A binder for this site on the bacterial protein RlpA, a probable endolytic peptidoglycan transglycosylase, has to complement a chemically mixed surface. Lysines and arginines dominate it, yet aspartates and aromatic rings lie among them, many on loops. Each charged group that a binder covers gives up some of its water, a cost that new interactions must repay.

The target sequence is: MMKLFIITTVTLVAAWWACGKSVAYGQDLSVSSTGIASYYSDKFHGRKTANGERYNRHAFTAAHRKLRFGTHVIVTNLRNNRKVKVRINDRGPYVRRRVIDLSYAAARKIGLITKGIGKVRVDIVE

The starting design, a helical minibinder of 70 residues, is: DEEEDEDALDARMDRIMRRAVRIVMRRGGSEAENEALANRMARAEGISSKYKMRVLRMFYDVLEEAEEQQ

In silico complex, binder last:
């Protein structure tokens, strides 16, 4: 009777230790940031982006100051919880509180067009 | 390192565009005239024409920031 309780207690502690270490370092960690998003003026359609592509208002692309070109992110509009996946193909924005500029199509998908700006969360999905 | 080159380029463009915005805010002008000024100043400082969109996007970002402080 008493020996069974001692064995059960030790087993639970060991399992917790082993499981916790792998989860902390082995998980797919998304880098998250929050800030203000805006979107490109239509006058930039067809002009070269920083990665050498042309800005296409109908594609799901974005500008970010630091993320490598080709990085995919999910942008969540925190006002309405709508999401869009975009690929980084440009640099900017160049004002401290804005963290991302979206293509027109991406901004429309998350309901950003009417206000022109909005608070978002940016999650890397690599 | 590509990241260091981009930071140096952005810092140089920021300095140029802040000067351009100060001129525009004092003098005024049409949108086309102001864009032409920003592009001309960038080219005069050796910014390649391949950065034309980046220059204009930075010009408008700096202009917006300056107008908010008025």
């Amino acid at each position: 009777m008493m020996k069974l309780f001692i064995i059960t207690t030790v087993t639970l502690v060991a399992a917790w230790w082993a499981c916790g270490k792998s989860v902390a370092y082995g998980q797919d960690l998304s880098v998250s940031s929050t800030g203000i998003a805006s979107y490109y003026s239509d006058k930039f359609h067809g002009r070269k982006t920083a990665n050498g592509e042309r800005y296409n208002r109908h594609a799901f692309t974005a500008a970010h100051r630091k993320l490598r070109f080709g990085t995919h992110v999910i942008v969540t509009n925190l006002r309405n919880n709508r999401k869009v996946k975009v690929r980084i193909n440009d640099r900017g924005p160049y004002v401290r509180r804005r963290v991302i500029d979206l293509s027109y199509a991406a901004a429309r998908k998350i309901g950003l067009i009417t206000k022109g700006i909005g608070k978002v969360r940016v999650d890397i999905v690599e | 390192d590509e990241e260091e080159d981009e930071d140096a380029l952005d810092a140089r463009m920021d300095r140029i565009m802040r000067r351009a915005v100060r001129i525009v805010m004092r003098r005024g002008g049409s949108e086309a005239e102001n864009e032409a000024l920003a592009n001309r100043m960038a080219r005069a400082e050796g910014i390649s024409s391949k950065y034309k969109m980046r220059v204009l996007r930075m010009f408008y970002d700096v202009l917006e920031e300056a107008e908010e402080q008025q």

All structures and binding effects described here are computed, and none has been measured. Each candidate is made from the best design so far, called the working design, and is compared with it.

The first candidate carries D10E in helix 1 and V62L in helix 3, and with these in place the target is predicted to be engaged better than by the starting design. Binder D10 only grazes target Y94, whereas the longer glutamate rests against that ring and forms a salt bridge with target R65. Binder L62 gains just a marginal contact with the same tyrosine. Extra reach at position 10 is the likelier explanation, though neither replacement is tested alone. Both are carried forward.

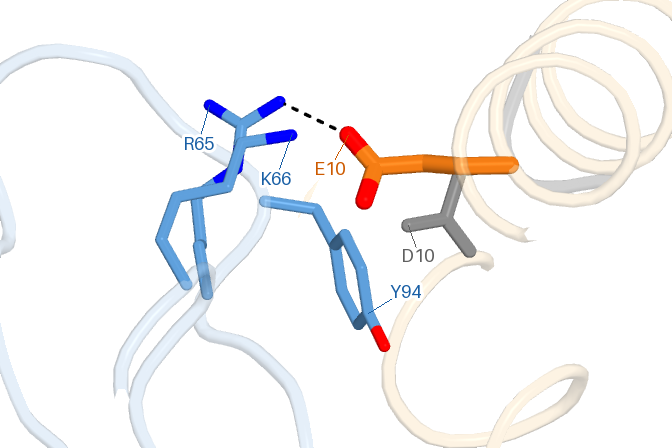
D10E beside target R65, K66 and Y94, with the old side chain gray, the new one orange and target residues blue. Each close-up shows one of several predicted models, with close polar atoms joined by dashes; the discussion ignores those that don't recur across predictions.

Following E6W and E10W, both in helix 1, predicted binding is greatly reduced. In the working design these glutamates pair with target R91 and R65, respectively. The variant cannot be placed reliably on the target, plausibly because bulky, neutral indoles cannot replace those charge pairs. The glutamates stay.

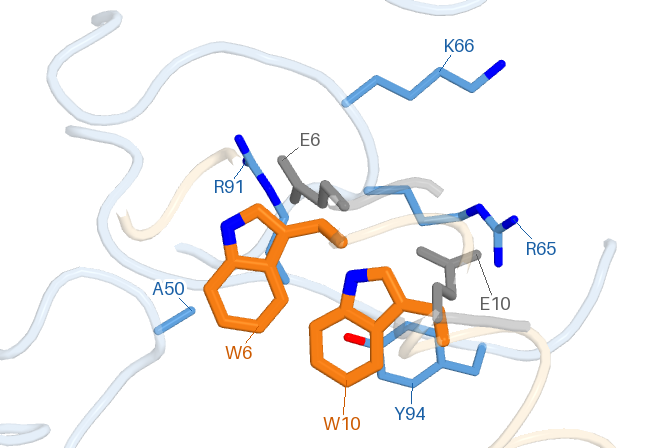
E6W and E10W with target A50, R65, K66, R91 and Y94.

D61M, in helix 3, seems to diminish modelled affinity severely. The aspartate lies against target Y94, hydrogen-bonds to its backbone and pairs with target R98, despite the nearby negative charge of target D101. Methionine yields no dependable binding geometry, which suggests that these polar bonds are worth more than any relief from repulsion. Binder D61 is retained.

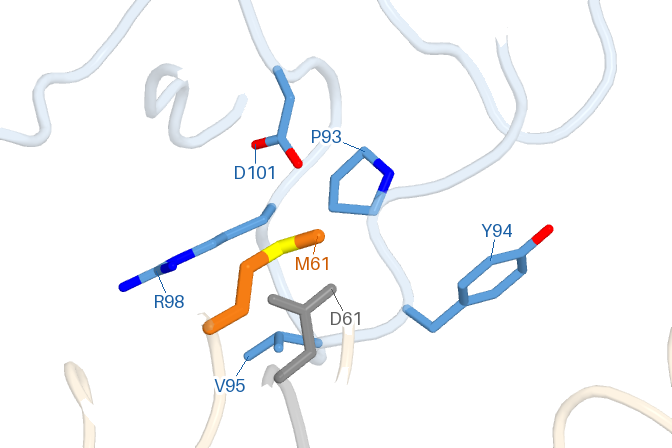
D61M with target P93, Y94, V95, R98 and D101.

Against the target, the form with R54I and Y60F in helix 3 is predicted to perform far worse than the working design. Both new side chains still touch the target, but neither can hydrogen-bond, so position 54 loses its bond to target Y94 and position 60 its bond to target K43. Binder D61 also releases the target backbone, and binder E6 loses its salt bridge to target R91. This wider loss of polar contacts may explain the result, and the pair is discarded.

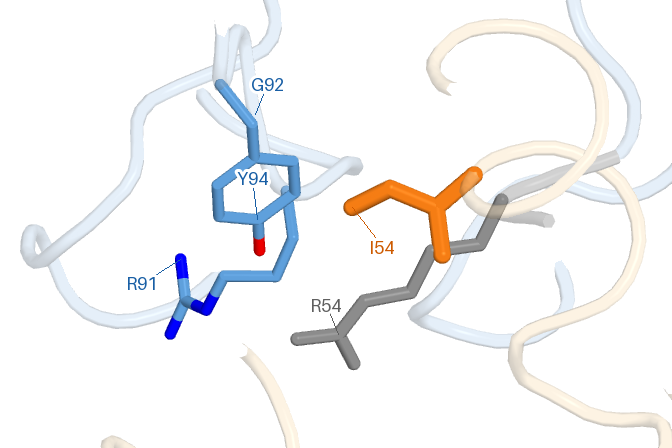
R54I with target R91, G92 and Y94.

With E64Q in place, late in helix 3, the target is expected to be engaged about as well as before. The neutral amide gives up the salt bridge to target R98 and finds no lasting partner. That bridge appears dispensable, perhaps because binder D61 also pairs with this arginine. The working design remains unchanged.

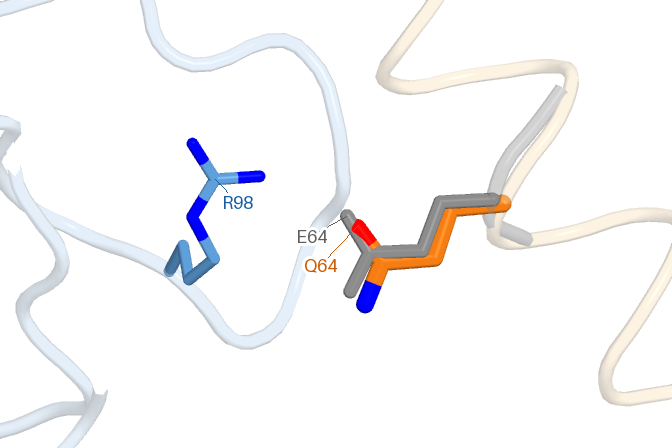
E64Q with target R98.

Following M53S and R57Y in helix 3, computed binding falls steeply. Methionine nestles among target Y40, F44, R47, T49 and Y55, while the small serine merely hydrogen-bonds to the backbone of target K48. Binder R57 lies against target Y40 and F44, pairs with target D90 and D101, and bonds to the backbone of target R91. Tyrosine packs broadly and hydrogen-bonds to target D101, but supplies no positive charge. Lost packing at 53 and lost charge at 57 could each contribute, and neither replacement is kept.

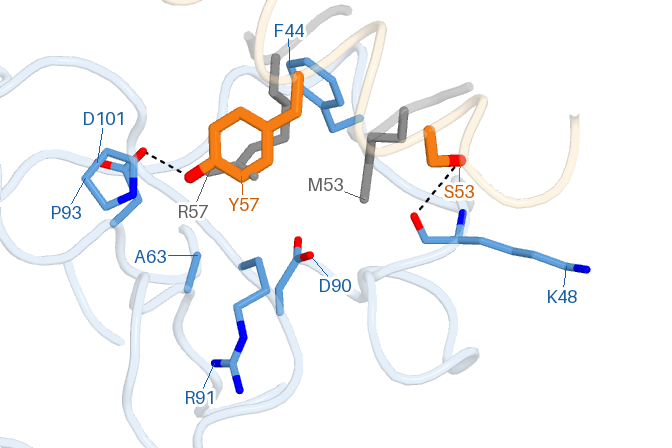
M53S and R57Y with target F44, K48, A63, D90, R91, P93 and D101.

E31D in helix 2 and M58Y in helix 3 together seem to weaken predicted affinity greatly. Binder E31 ordinarily pairs with target K43, and binder M58 leans on target Y94. A shorter acid might fall short of the lysine, or a rigid ring might fit poorly where flexible methionine does well, but no trustworthy complex emerges to distinguish these possibilities. Both are dropped.

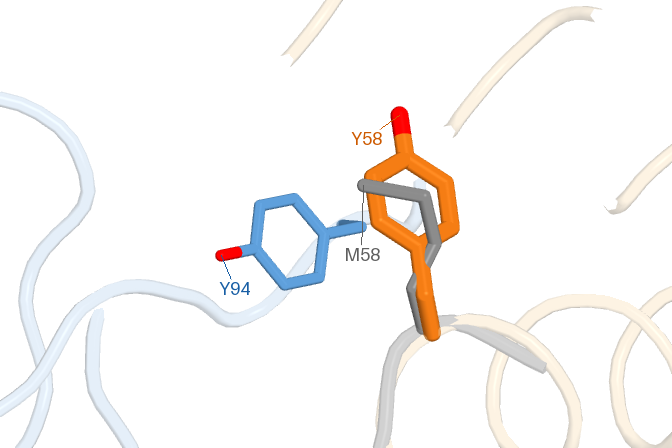
M58Y with target Y94.

The form carrying I16L and R57K is predicted to perform worse than the working design. Position 16, in helix 1, makes no sustained target contact with either side chain. Lysine at 57 preserves the packing against target Y40 and F44 and the salt bridge to target D101, but loses the links to target D90 and the R91 backbone. Its amine probably cannot span the partners that arginine's broad guanidinium reaches. The candidate is set aside.

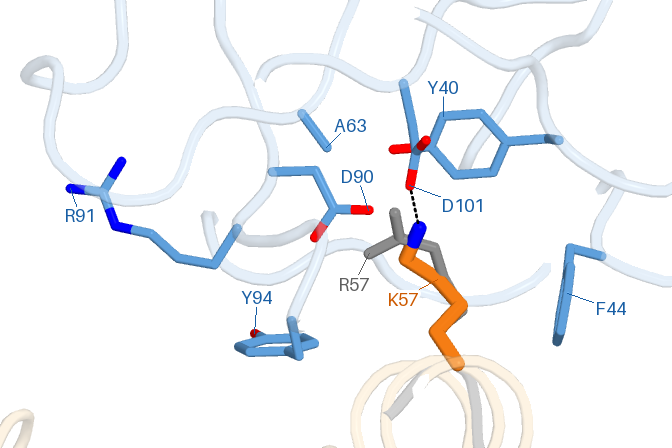
R57K with target Y40, F44, A63, D90, R91, Y94 and D101.

With K52S and Q69E in place, at opposite ends of helix 3, modelled engagement of the target improves. Binder K52 has no stable target partner, whereas serine hydrogen-bonds to target R47. Position 69 remains out of steady contact. Both replacements also make the binder more negative, which may suit this basic surface, so the new bond cannot take sole credit. Both enter the working design.

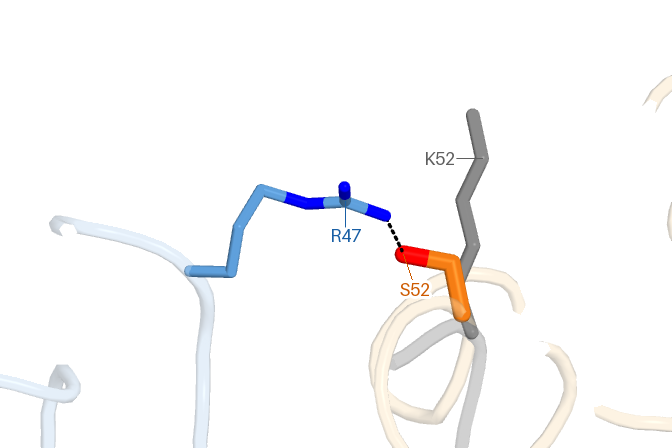
K52S with target R47.

Following D61E, predicted binding is sharply reduced. Glutamate keeps the hydrogen bond to the backbone of target Y94, but its packing shifts from that residue toward target P93, and it loses the salt bridge to target R98 while staying near target D101. The added methylene apparently leaves the carboxylate with its repulsive neighbour but without its compensating partner. Aspartate stays.

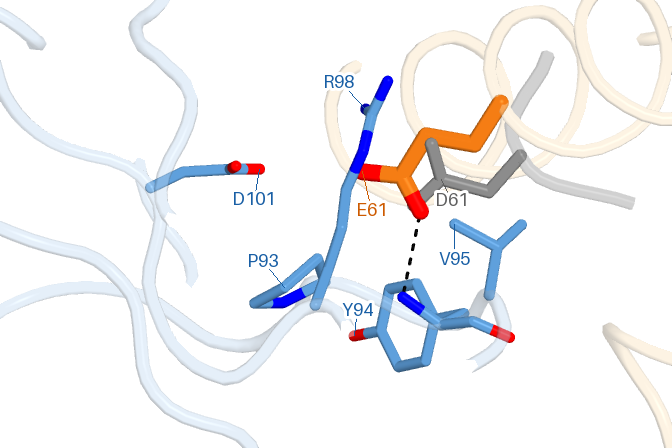
D61E with target P93, Y94, V95, R98 and D101.

E10D, combined with K50G in the loop before helix 3, seems to diminish computed affinity. Returning to aspartate removes the salt bridge to target R65 and most of the contact with target Y94, while position 50 only brushes target K48 in either form. This supports the value of reach at position 10, although glycine may also loosen the loop. Neither is adopted.

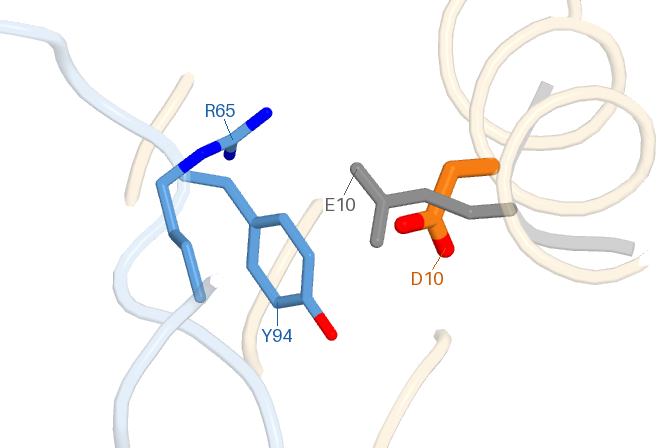
E10D with target R65 and Y94.

Against the target, the R57F and E68R form is expected to perform far worse than the working design. Phenylalanine cannot reproduce arginine's pairing with target D90 and D101, and E68R, near the end of helix 3, reverses a charge that pairs with target R97 in the working design. Either could explain why no credible bound arrangement is found. The pair is rejected.

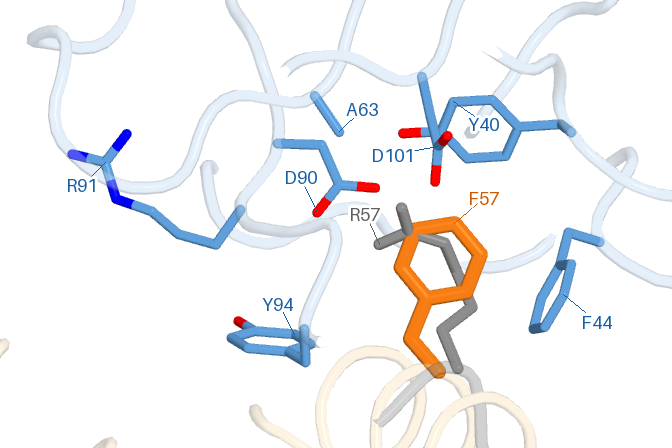
R57F with target Y40, F44, A63, D90, R91, Y94 and D101.

With M53E and E68R in place, the target is predicted to be engaged much less well. Glutamate at 53 gains a salt bridge to target R47 but abandons methionine's contacts with target Y40, F44 and T49. Binder R68 loses the link to target R97. A new charge pair seems a poor substitute for nonpolar packing here, though the reversal at 68 may share responsibility. Neither is carried forward.

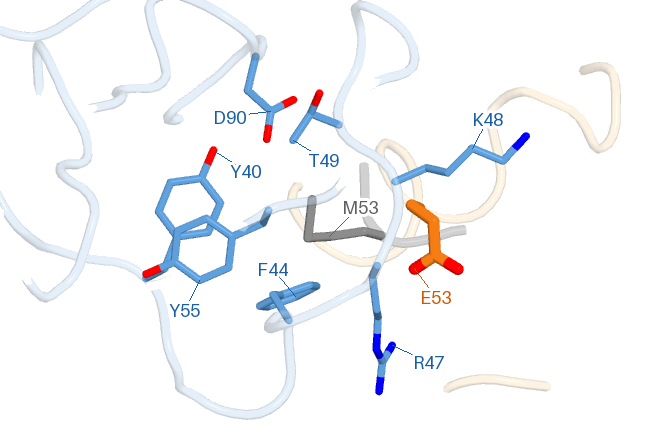
M53E with target Y40, F44, R47, K48, T49, Y55 and D90.

Following R57H alone, modelled binding is greatly reduced, and the binder's placement becomes uncertain. Histidine is shorter than arginine and mostly neutral, so it is unlikely to pair with target D90 and D101 while lying against target Y40 and F44. Here the loss can be assigned to position 57 itself, and arginine remains.

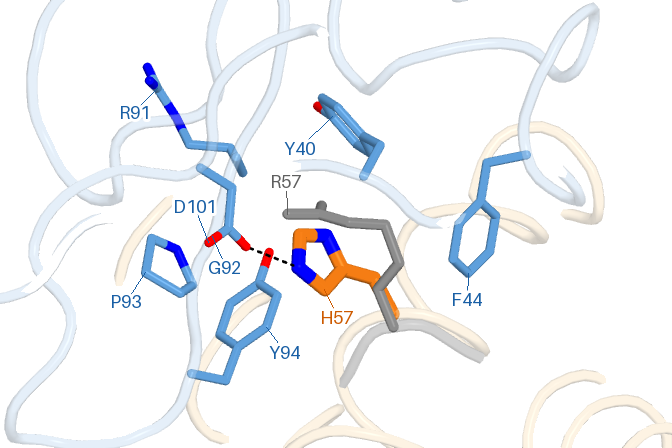
R57H with target Y40, F44, R91, G92, P93, Y94 and D101.

R54W seems to enhance predicted affinity greatly. Tryptophan retains the packing against target R91 and the hydrogen bond to target Y94, and adds contact with target A50. The indole plausibly offers a broad face and a hydrogen-bond donor, which the earlier isoleucine lacks, while removing a positive charge beside a target arginine. Elsewhere, binder E6 meets target F69, binder E10 hydrogen-bonds to target Y94 and binder E65 bonds to the backbone of target R96, although binder D7 loses its salt bridge to target K66. R54W joins the working design.

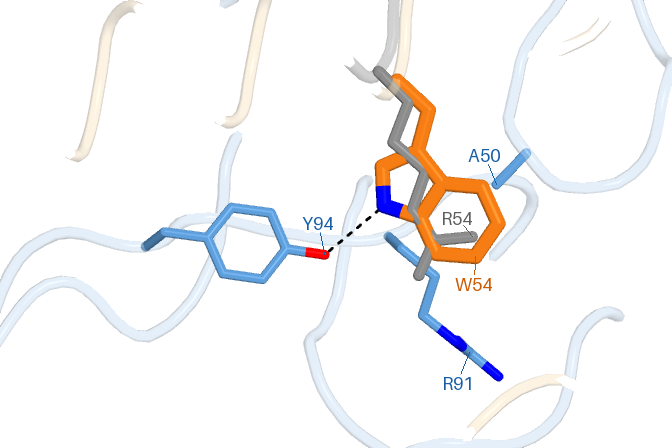
R54W with target A50, R91 and Y94.

The form bearing K50E and R57E is computed to perform far worse than this working design, and no reliable complex is obtained. Binder K50 has only a glancing contact with target K48, so the likelier cause is R57E, which would direct a negative charge toward target D90 and D101. Both are discarded.

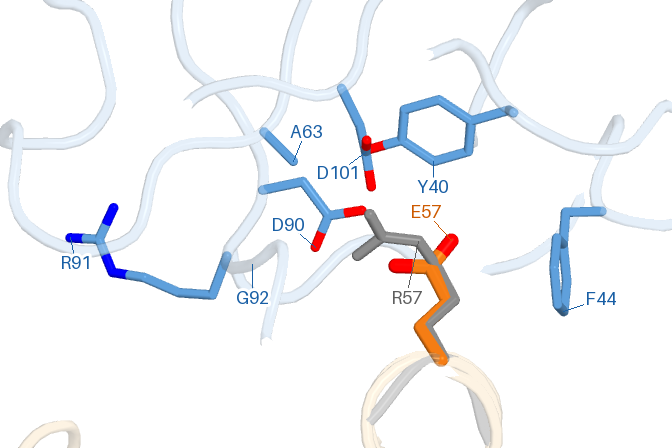
R57E, with the variant laid onto the earlier design's pose, beside target Y40, F44, D90, R91 and D101.

With Y51D in the loop and Y60R in helix 3, the target is predicted to be engaged about as well as by the working design. Position 51 gives up a faint contact with target A50, and position 60 exchanges a hydrogen bond to target K43 for a like charge near it. The contacts do not explain why this costs so little. The working design keeps both tyrosines.

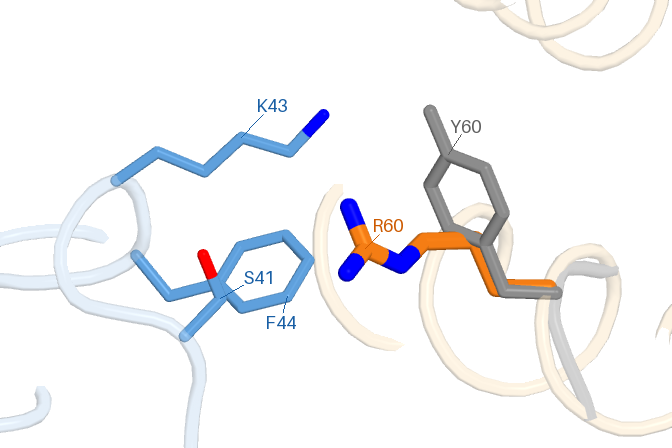
Y60R, with the old binder laid onto the new pose, beside target S41, K43 and F44.

Following E35A in helix 2 and M53Q, expected binding is much reduced. Alanine removes a salt bridge to target K43. Glutamine, close to methionine in size but polar, touches target R47 and K48 and leaves target F44 and T49, while binder S52 and Y60 lose their hydrogen bonds to the target. This again suggests a nonpolar preference at 53, without isolating it. Neither replacement is kept.

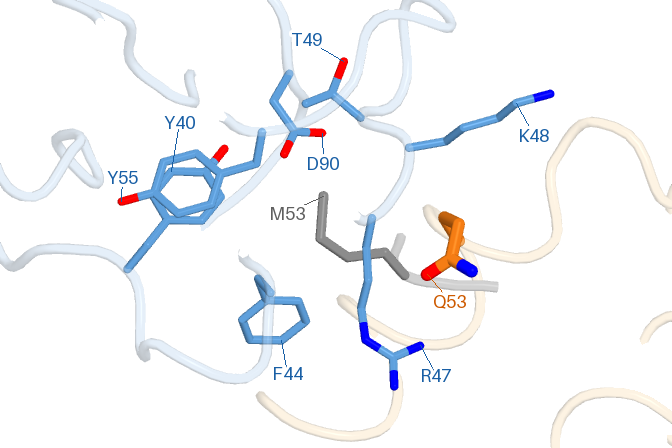
M53Q with target Y40, F44, R47, K48, T49, Y55 and D90.

D61E with E64L seems to lower modelled affinity drastically. Glutamate at 61 again holds the backbone of target Y94 but misses target R98, and leucine at 64 has no persistent contact, so neither position now pairs with that arginine. Since D61E alone causes a large predicted loss earlier, it may suffice to explain this one. The pair is not adopted.

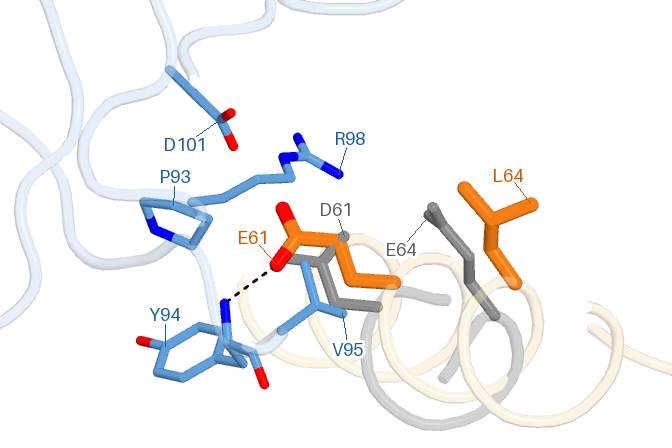
D61E and E64L with target P93, Y94, V95, R98 and D101.

The best design overall therefore carries D10E, K52S, R54W, V62L and Q69E. Its interface is modelled with confidence, and it is predicted to bind far better than the starting design.

Its sequence is: DEEEDEDALEARMDRIMRRAVRIVMRRGGSEAENEALANRMARAEGISSKYSMWVLRMFYDLLEEAEEEQ

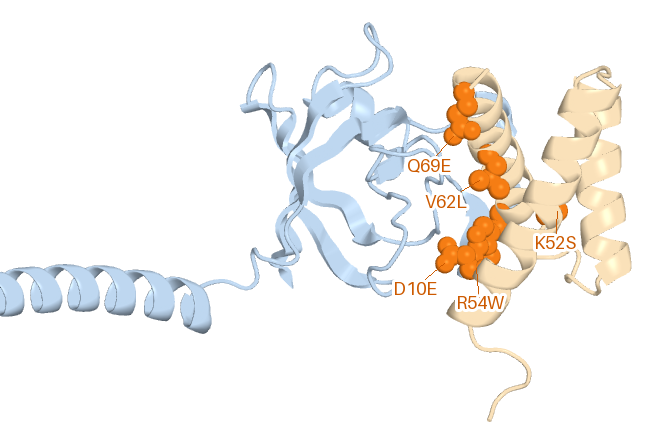
The whole final complex, with the target pale blue, the binder pale orange and side chains that differ from the start as orange spheres.

The predictions favor an interface carried by binder helix 3, chiefly positions 53, 54, 57 and 61. Position 57 calls for arginine, which lies against target Y40 and F44 while pairing with target D90 and D101. Position 61 calls for aspartate, whose length suits both the backbone of target Y94 and the charge of target R98. At 54, tryptophan is favored, combining packing on target A50 and R91 with a hydrogen bond to target Y94. At 53, flexible, nonpolar methionine appears to suit target F44, R47 and T49, although that evidence comes from paired replacements.

With the same caveat, the predictions favor a small hydrogen-bonding residue at binder position 52 and glutamates at 6, 10, 31 and 35, reaching target R91, R65 and K43. Binder positions 51, 60 and 64 appear to tolerate some polar alternatives. The changes to avoid are neutralizing or reversing the charge at 57, lengthening or removing the acid at 61, making 53 polar, stripping hydrogen-bonding groups from 54 and 60 together, and exchanging the helix 1 glutamates at 6 and 10 for bulky aromatics.